The binder covers a surface of its target, a LysR family transcriptional regulator from Pseudomonadota, that centers on an exposed β-strand. A hydrophobic helix face lies on one side, and mixed polar and nonpolar loops and helices lie on the other.

Target sequence: MSDAVDPGPLRLDPVADDPLVLIVPPARPLAEKQEVAFAAVLNEPLVALYQTSALQQHIEQHAAELGQALNVRVRMSHFAGLCEMVAHGAGGAILPRVIAERYRQRYSFAVIGLQDRWAQRRLCLCYQDDASLSPAMRRLLEWLRQP

Starting 84-residue minibinder: SLVARLREAGYTAIIWIRYDDEPRSFAFIAATRDGEPPYLFGLSGDLDPEERASLRALFLDLARRHGIPVDEDALAAFDDDDDD

Here is the predicted structure of the unmutated complex.
């Protein structure tokens, strides 16, 4: 995807949470935690997606911002493979909570929150909130903001 | 582009739905025209298939909570048709 044209100042109104989480084999000591800092994950053996994944690149960029690299033992093409490998004890993995919870019905692993703000992702309405905001735009925002 | 086509079809209010920590990642566009209820369009990015599925699941949950109609066939076609 080429660089997007900057549309000017943007407002971001959160409408849903979509956090990243750590999953680990149930026998790992981290499995007893409800949440951990990403820095603690850097010392764990991990199963990860290939770096062609934009999500995986994003995660690895955050490791690099800490001056570190993930300890990746195995790379997989799909989240199902990550979840299966974690269930068989190959290491931990980082993925969206929604995906982890779906595969928890099939595979046994612990789901552990990540404390870091970048991992606590939110889907947001993104629009220019200035004097040009039309009545149609205001109605659309009102519909999307209602709980 | 999808936005240009939507404007040619008369959609006058167009909102991006994206992550707050990835400013250039786009999930969906919500749009409305001529006083109609909003319609949600999928916008595919450079996403893994299950990332798209995760975003679709969250998007469908968002639409259901707000009573917004969703055309699942259009969403599926849009996910597969991320053309230049």
């Amino acid at each position: 995807m080429s660089d997007a044209v900057d549309p000017g100042p943007l407002r971001l109104d959160p409408v849903a949470d979509d956090p990243l989480v750590l999953i680990v084999p149930p026998a790992r000591p981290l499995a007893e935690k409800q949440e951990v800092a990403f820095a603690a994950v850097l010392n764990e053996p991990l199963v990860a997606l290939y770096q062609t994944s934009a999500l995986q690149q994003h995660i690895e960029q955050h490791a690099a911002e800490l001056g570190q690299a993930l300890n990746v033992r195995v790379r997989m093409s799909h989240f199902a493979g990550l979840c299966e490998m974690v269930a068989h004890g190959a290491g931990g993995a980082i993925l969206p909570r929604v995906i982890a919870e779906r595969y928890r019905q099939r595979y046994s692993f612990a789901v552990i929150g990540l404390q870091d703000r970048w991992a606590q992702r939110r889907l947001c309405l993104c629009y220019q909130d200035d004097a040009s905001l039309s009545p149609a735009m205001r109605r659309l925002l009102e519909w999307l903001r209602q709980p | 582009s999808l936005v240009a086509r939507l404007r040619e079809a008369g959609y006058t209010a167009i909102i991006w739905i994206r992550y707050d920590d990835e400013p250039r990642s786009f999930a969906f566009i919500a749009a409305t025209r001529d006083g109609e209820p909003p319609y949600l369009f999928g916008l595919s990015g450079d996403l893994d298939p299950e990332e798209r599925a995760s975003l679709r699941a969250l998007f469908l949950d968002l639409a259901r909570r707000h009573g917004i109609p969703v055309d699942e066939d259009a969403l599926a076609a849009f996910d597969d048709d991320d053309d230049d």

Binder residues 16, 18 and 20 form backbone hydrogen bonds with target Cys126, Cys124 and Arg122. The binder's Ile15, Thr32 and Pro38 rest on the helix around target Leu140, while its second helix runs from target Ile99 toward Val15.

All structures and effects here are computed, not measured, with each effect judged by comparing modelled interfaces. Every mutant is made from, and compared with, the best design so far, called the template.

## Mutant 1: Glu8Ala/Asp20Glu

Binder Glu8 makes no consistent target contact, while Asp20 forms a salt bridge with target Arg122. The mutant ties in silico, so the template stays. Glu20 preserves the salt bridge and backbone pairing, suggesting that either acidic side chain fits.

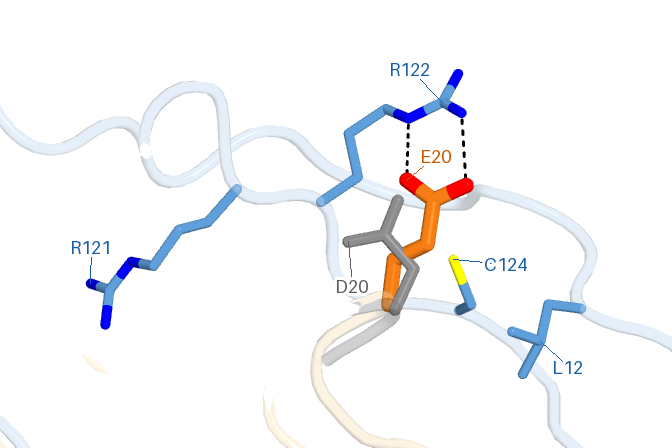
Asp20Glu near target Arg122 and Cys124, with the old side chain gray, the new one orange and target residues blue. Only one of the repeated predictions is pictured each time, with dashes for its possible hydrogen bonds; only those that persist from model to model count as bonds in the text.

## Mutant 2: Asp20Glu/Glu51Leu

The substitution facing target Arg122 returns, with another at binder Glu51, which lies against target Leu55 and Phe79. The result is a predicted loss. Glu20 keeps its salt bridge, but Leu51 finds no steady partner and the binder shifts. Position 51 is the likelier cause: hydrophobic neighbors do not guarantee that a leucine will reach them.

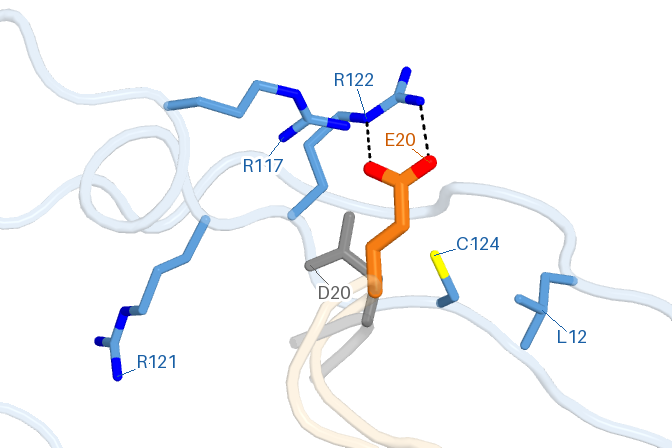
Asp20Glu with target Arg117, Arg122 and Cys124.

## Mutant 3: Leu58Gln

Leu58, on the binder's second helix, contacts target Asp18 and Leu123. Predicted performance is about level, and the template is kept. Gln58 has no lasting target contact, so the leucine's packing appears dispensable in this background.

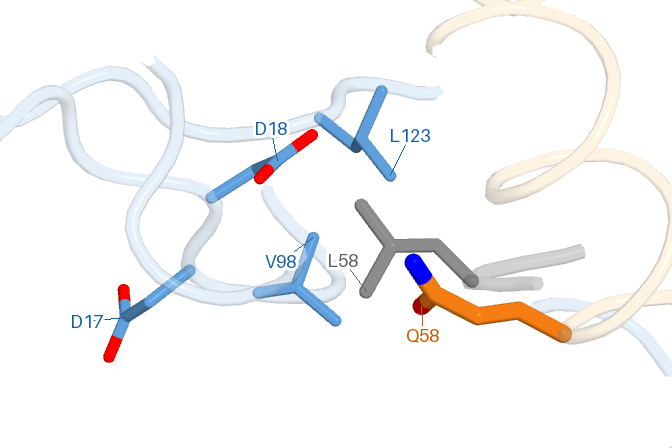
Leu58Gln beside target Asp18, Val98 and Leu123.

## Mutant 4: Trp16Glu/Asp20Glu

Binder Trp16 pairs through its backbone with target Cys126, as Asp20 does with target Arg122. This mutant outperforms in silico and becomes the template. Both pairings persist, and Glu20 now forms salt bridges with target Arg117 as well as Arg122. Because Asp20Glu brings no gain in earlier combinations, replacing a tryptophan that does no steady packing against the target may matter, although that substitution is not tested alone.

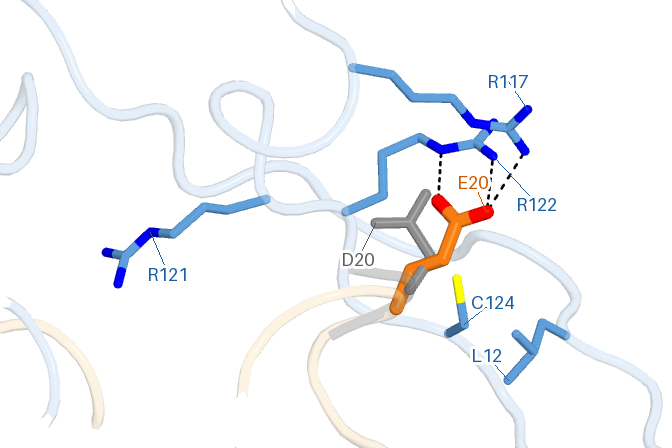
Asp20Glu among target Arg117, Arg121 and Arg122.

## Mutant 5: Glu50Trp/Leu62Ala

The binder's loop residue Glu50 touches target Phe79 and hydrogen-bonds to Tyr103, while binder Leu62 meets target Val15. A large predicted loss follows. The binder cannot be placed reliably, so no contacts explain it. Added bulk at 50 and reduced packing at 62 are both plausible causes.

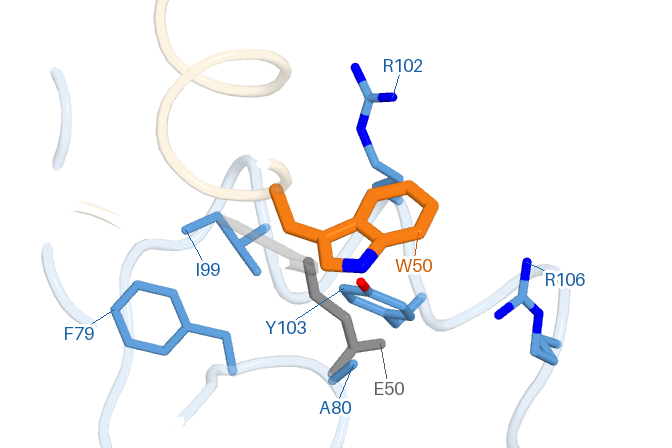
Glu50Trp with target Phe79, Arg102 and Tyr103.

## Mutant 6: Ala13Gly

Ala13, on the binder's first strand, sits against target Ala136, Met137 and Leu140. Removing its methyl group gives a predicted gain, and Gly13 joins the template. Glycine only grazes those residues, while farther away binder Asp48 gains a hydrogen bond to the backbone of target Ala54, and binder Glu50 switches its hydrogen bond from target Tyr103 to His78. The smaller residue may let the whole binder settle differently.

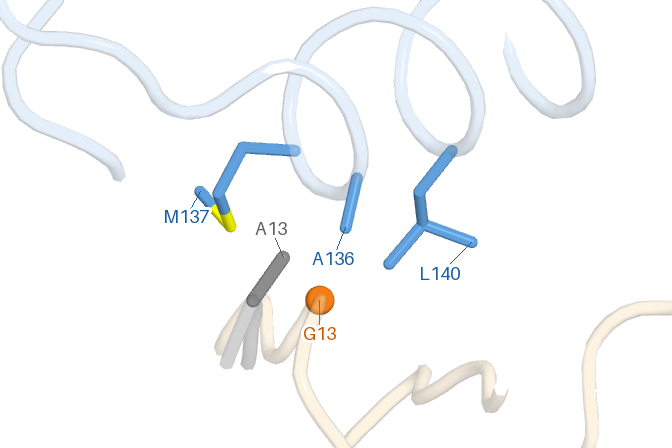
Ala13Gly opposite target Ala136, Met137 and Leu140.

## Mutant 7: Glu16Leu/Ala57Gln/Leu62Val

In the binder, Glu16 pairs with target Cys126, Ala57 contacts target Val98, and Leu62 now just brushes target Val15 and Ala16. The combination underperforms badly in silico. Leu16 retains the backbone pairing, but Gln57 loses contact, Val62 skims target Leu144, and the binder moves. Glutamine may be too large or polar for the alanine's site, though the effects cannot be separated.

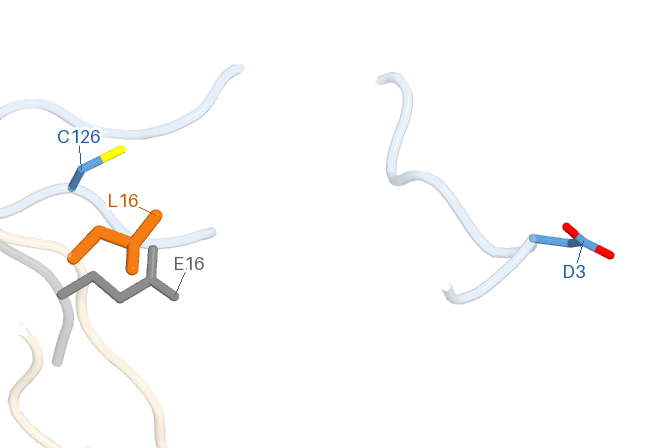
Glu16Leu with target Asp3 and Cys126.

## Mutant 8: Thr32Glu

Thr32, on the binder's second strand, leans on target Leu140. The predicted loss is large. Glu32 hydrogen-bonds to target Ser134 and touches Met137, but the binder shifts and its Ile15 and Pro38 also leave target Leu140. The new polar bond apparently cannot pay for disrupting this hydrophobic cluster.

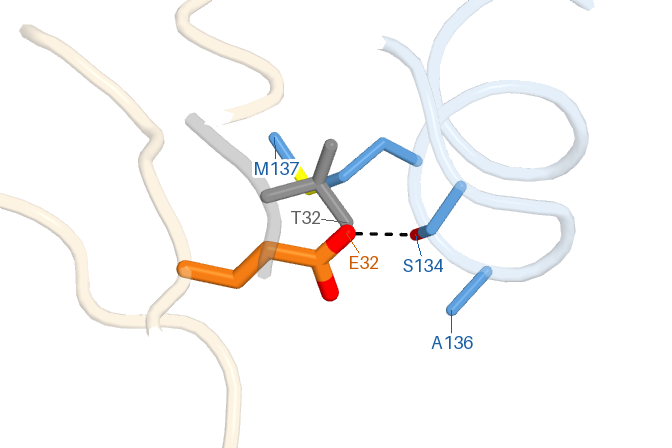
Thr32Glu near target Ser134 and Met137, with the old binder overlaid on the new pose.

## Mutant 9: Tyr19Leu/Ser54Thr/His66Asn

Binder Tyr19 hydrogen-bonds to target Asp18, Ser54 touches target Ile99, and His66 meets target Trp143 and Leu144. In silico, the mutant falls far below the template. The binder repositions, with Leu19 lacking the hydrogen bond, Thr54 against target Val98, and Asn66 bonding to the backbone of target Trp143 and Gln146. Losing the tyrosine hydroxyl may contribute, but any of the substitutions could be responsible.

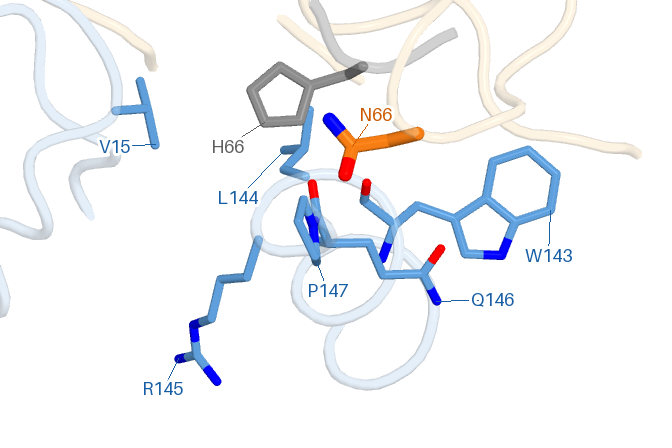
His66Asn beside target Trp143, Leu144 and Gln146.

## Mutant 10: Ser54Thr

Binder Ser54, next to target Ile99, now changes alone. One added methyl group produces a large predicted loss. Thr54 touches both target Val98 and Ile99, yet the hydrogen bonds from binder Asp48 and Glu50 to target Ala54 and His78 disappear. A β-branched side chain probably fits poorly here and disturbs the preceding loop.

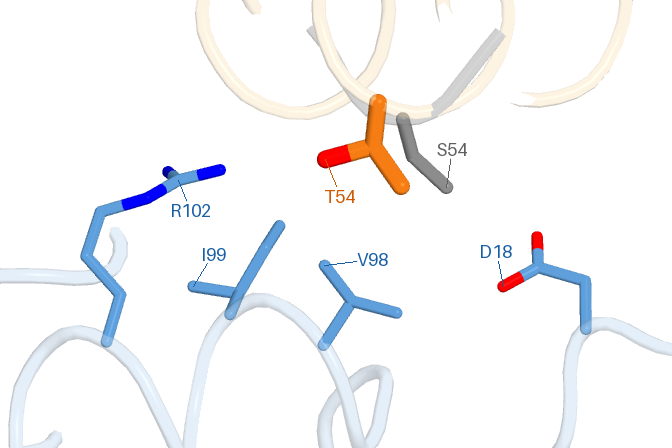
Ser54Thr near target Val98 and Ile99, with the old binder superimposed on the new pose.

## Mutant 11: Arg18Ser/Glu20Trp/Glu50Asn

Binder Arg18 lies over target Cys126, Glu20 forms a salt bridge with target Arg122, and Glu50 contacts target Leu49, His78 and Phe79. Together the substitutions underperform heavily in silico. Strand pairing survives and Asn50 bonds to the backbone of target Ser77 and Phe79, but the packing at 18 and the salt bridge at 20 vanish. Backbone pairing alone seems insufficient.

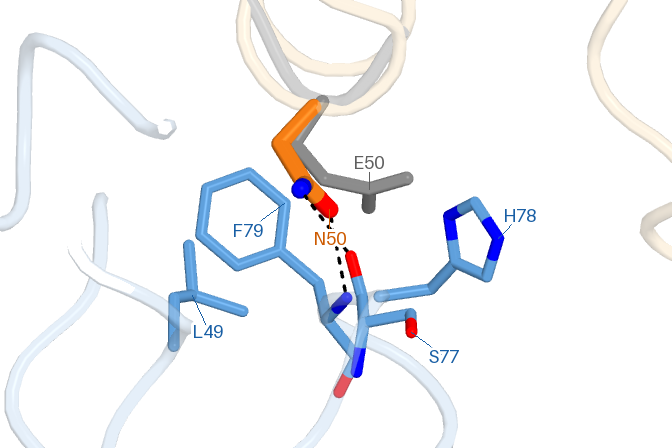
Glu50Asn with target Leu49, Ser77, His78 and Phe79.

## Mutant 12: Ala31Gly/Ser54Thr

Binder Ala31 lightly touches target Leu140, and Ser54 adjoins target Ile99. This pair brings a large predicted loss. In a shifted pose, Gly31 grazes target Met137, Thr54 hydrogen-bonds to target Arg102, and binder Pro37 and Pro38 leave target Trp143. Given its effect alone, Ser54Thr could account for the result.

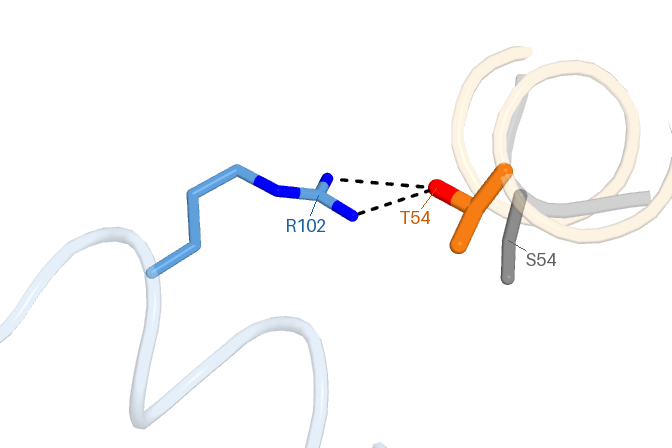
Ser54Thr and target Arg102, with the old binder overlaid on the new pose.

## Mutant 13: Glu50His/Leu58Ile/Leu62Ile

Binder Glu50 contacts target Leu49, His78 and Phe79, Leu58 meets target Asp18 and Val98, and Leu62 skims target Val15 and Ala16. The mutant outperforms in silico, and all three substitutions enter the template. His50 rests against target Leu49 and Ser53 and bonds to the Ser77 backbone. Ile58 contacts target Asp18 and Leu123, Ile62 packs more fully against target Val15 and Ala16, and binder Asp48 adds hydrogen bonds to target Ser53 and the Leu55 backbone. Better seating of both loop and helix is a likely reason, with no single substitution isolated.

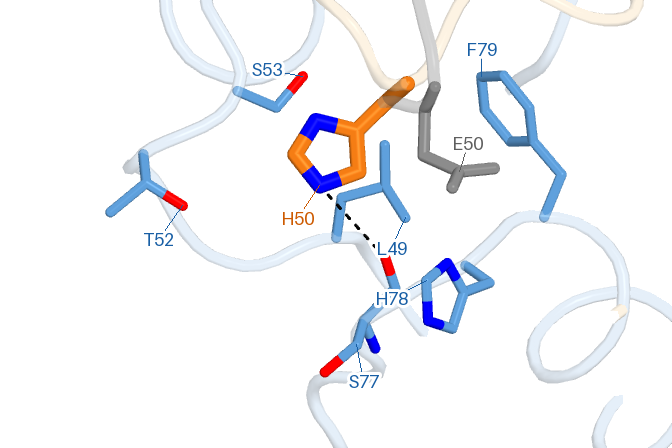
Glu50His among target Leu49, Ser53 and Ser77.

## Mutant 14: Thr32Glu/His66Asn

Binder Thr32 touches target Leu140, while His66 lies on target Leu144 and hydrogen-bonds with Trp143 and Gln146. The outcome is a large predicted loss. Glu32 again bonds to target Ser134 as binder Ile15 leaves target Leu140, and Asn66 contacts only target Trp143. The resemblance to mutant 8 suggests that Thr32Glu is a major contributor.

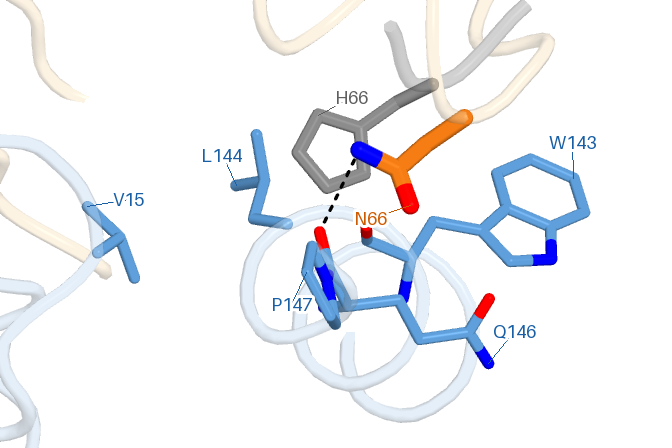
His66Asn with target Trp143, Leu144 and Gln146.

## Mutant 15: Thr32Glu/Ala53Glu/Ser54Thr

Binder Thr32 rests on target Leu140, Ala53 brushes target Ile99 and Arg102, and Ser54 contacts target Pro96 and Ile99. The mutant underperforms in silico. The pose changes, Glu32 turns to target Ser134, and Thr54 retains only target Pro96. Glu53 reaches target Phe79 and Ile99 and hydrogen-bonds to Tyr103, which may partly offset two substitutions that are each very costly in the previous template.

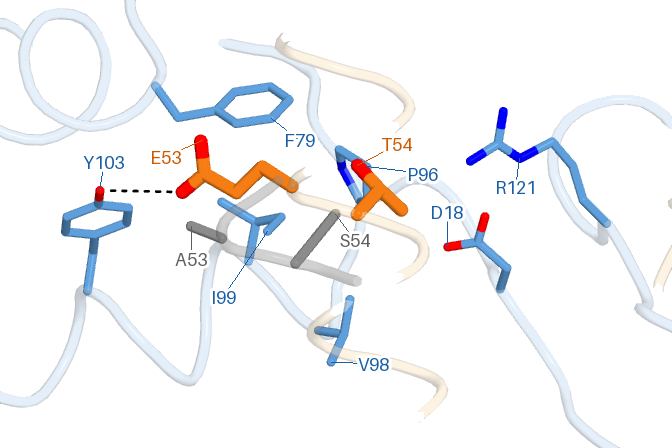
Ala53Glu/Ser54Thr near target Phe79, Pro96, Ile99 and Tyr103.

## Mutant 16: Asp21Ser/His66Asn

Binder Asp21 has no regular target partner, whereas His66 engages target Trp143, Leu144 and Gln146. A large predicted loss leaves the template unchanged. The modelled placement is too uncertain to show new contacts. His66Asn is the more plausible cause because it alters an interface residue, but Asp21 could be shaping its own loop.

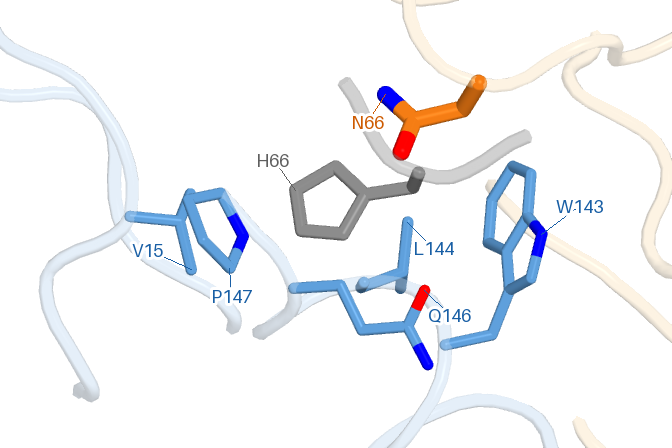
His66Asn with target Val15, Trp143, Leu144 and Gln146.

## What the target wants from a binder

The best design is mutant 13, which carries Ala13Gly/Trp16Glu/Asp20Glu/Glu50His/Leu58Ile/Leu62Ile. It far outperforms the start in silico, and its interface is confidently predicted.

Final sequence: SLVARLREAGYTGIIEIRYEDEPRSFAFIAATRDGEPPYLFGLSGDLDPHERASLRAIFLDIARRHGIPVDEDALAAFDDDDDD

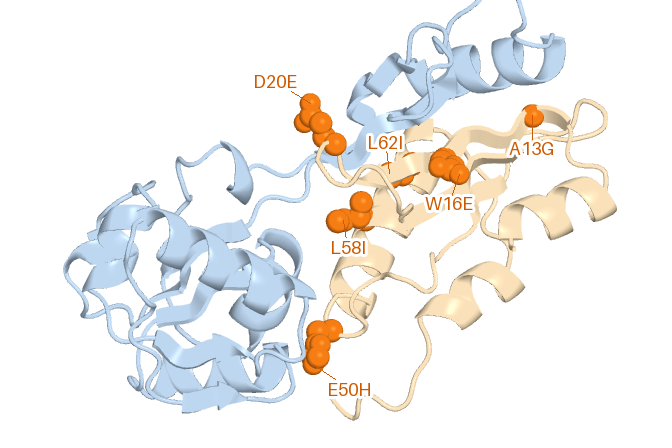
The final complex, with the target pale blue, the binder pale orange and side chains that differ from the start as orange spheres.

The predictions favor a binder strand paired with target Arg122, Cys124 and Cys126, with an acidic residue at binder position 20 facing the arginine. The best design also keeps Ile17 against target Leu123 and Leu125, Arg18 over target Cys126, and Tyr19 bonded to target Asp18.

On the target helix bearing Met137, Leu140 and Trp143, they favor compact, uncharged cover from binder Ile15, Ala30, Thr32, Pro37 and Pro38, with glycine at 13. Elsewhere, the preferred binder has a small serine at 54 and combines histidine at 50 with isoleucines at 58 and 62. Its Asp48 bonds around target Ser53, and its His66 sits by the target's C-terminus.

The clearest substitutions to avoid are Thr32Glu and Ser54Thr, each of which alone makes new local contacts yet gives a large predicted loss. His66Asn, Glu51Leu and smaller side chains at binder position 62 also accompany predicted losses, although that evidence comes only from combinations.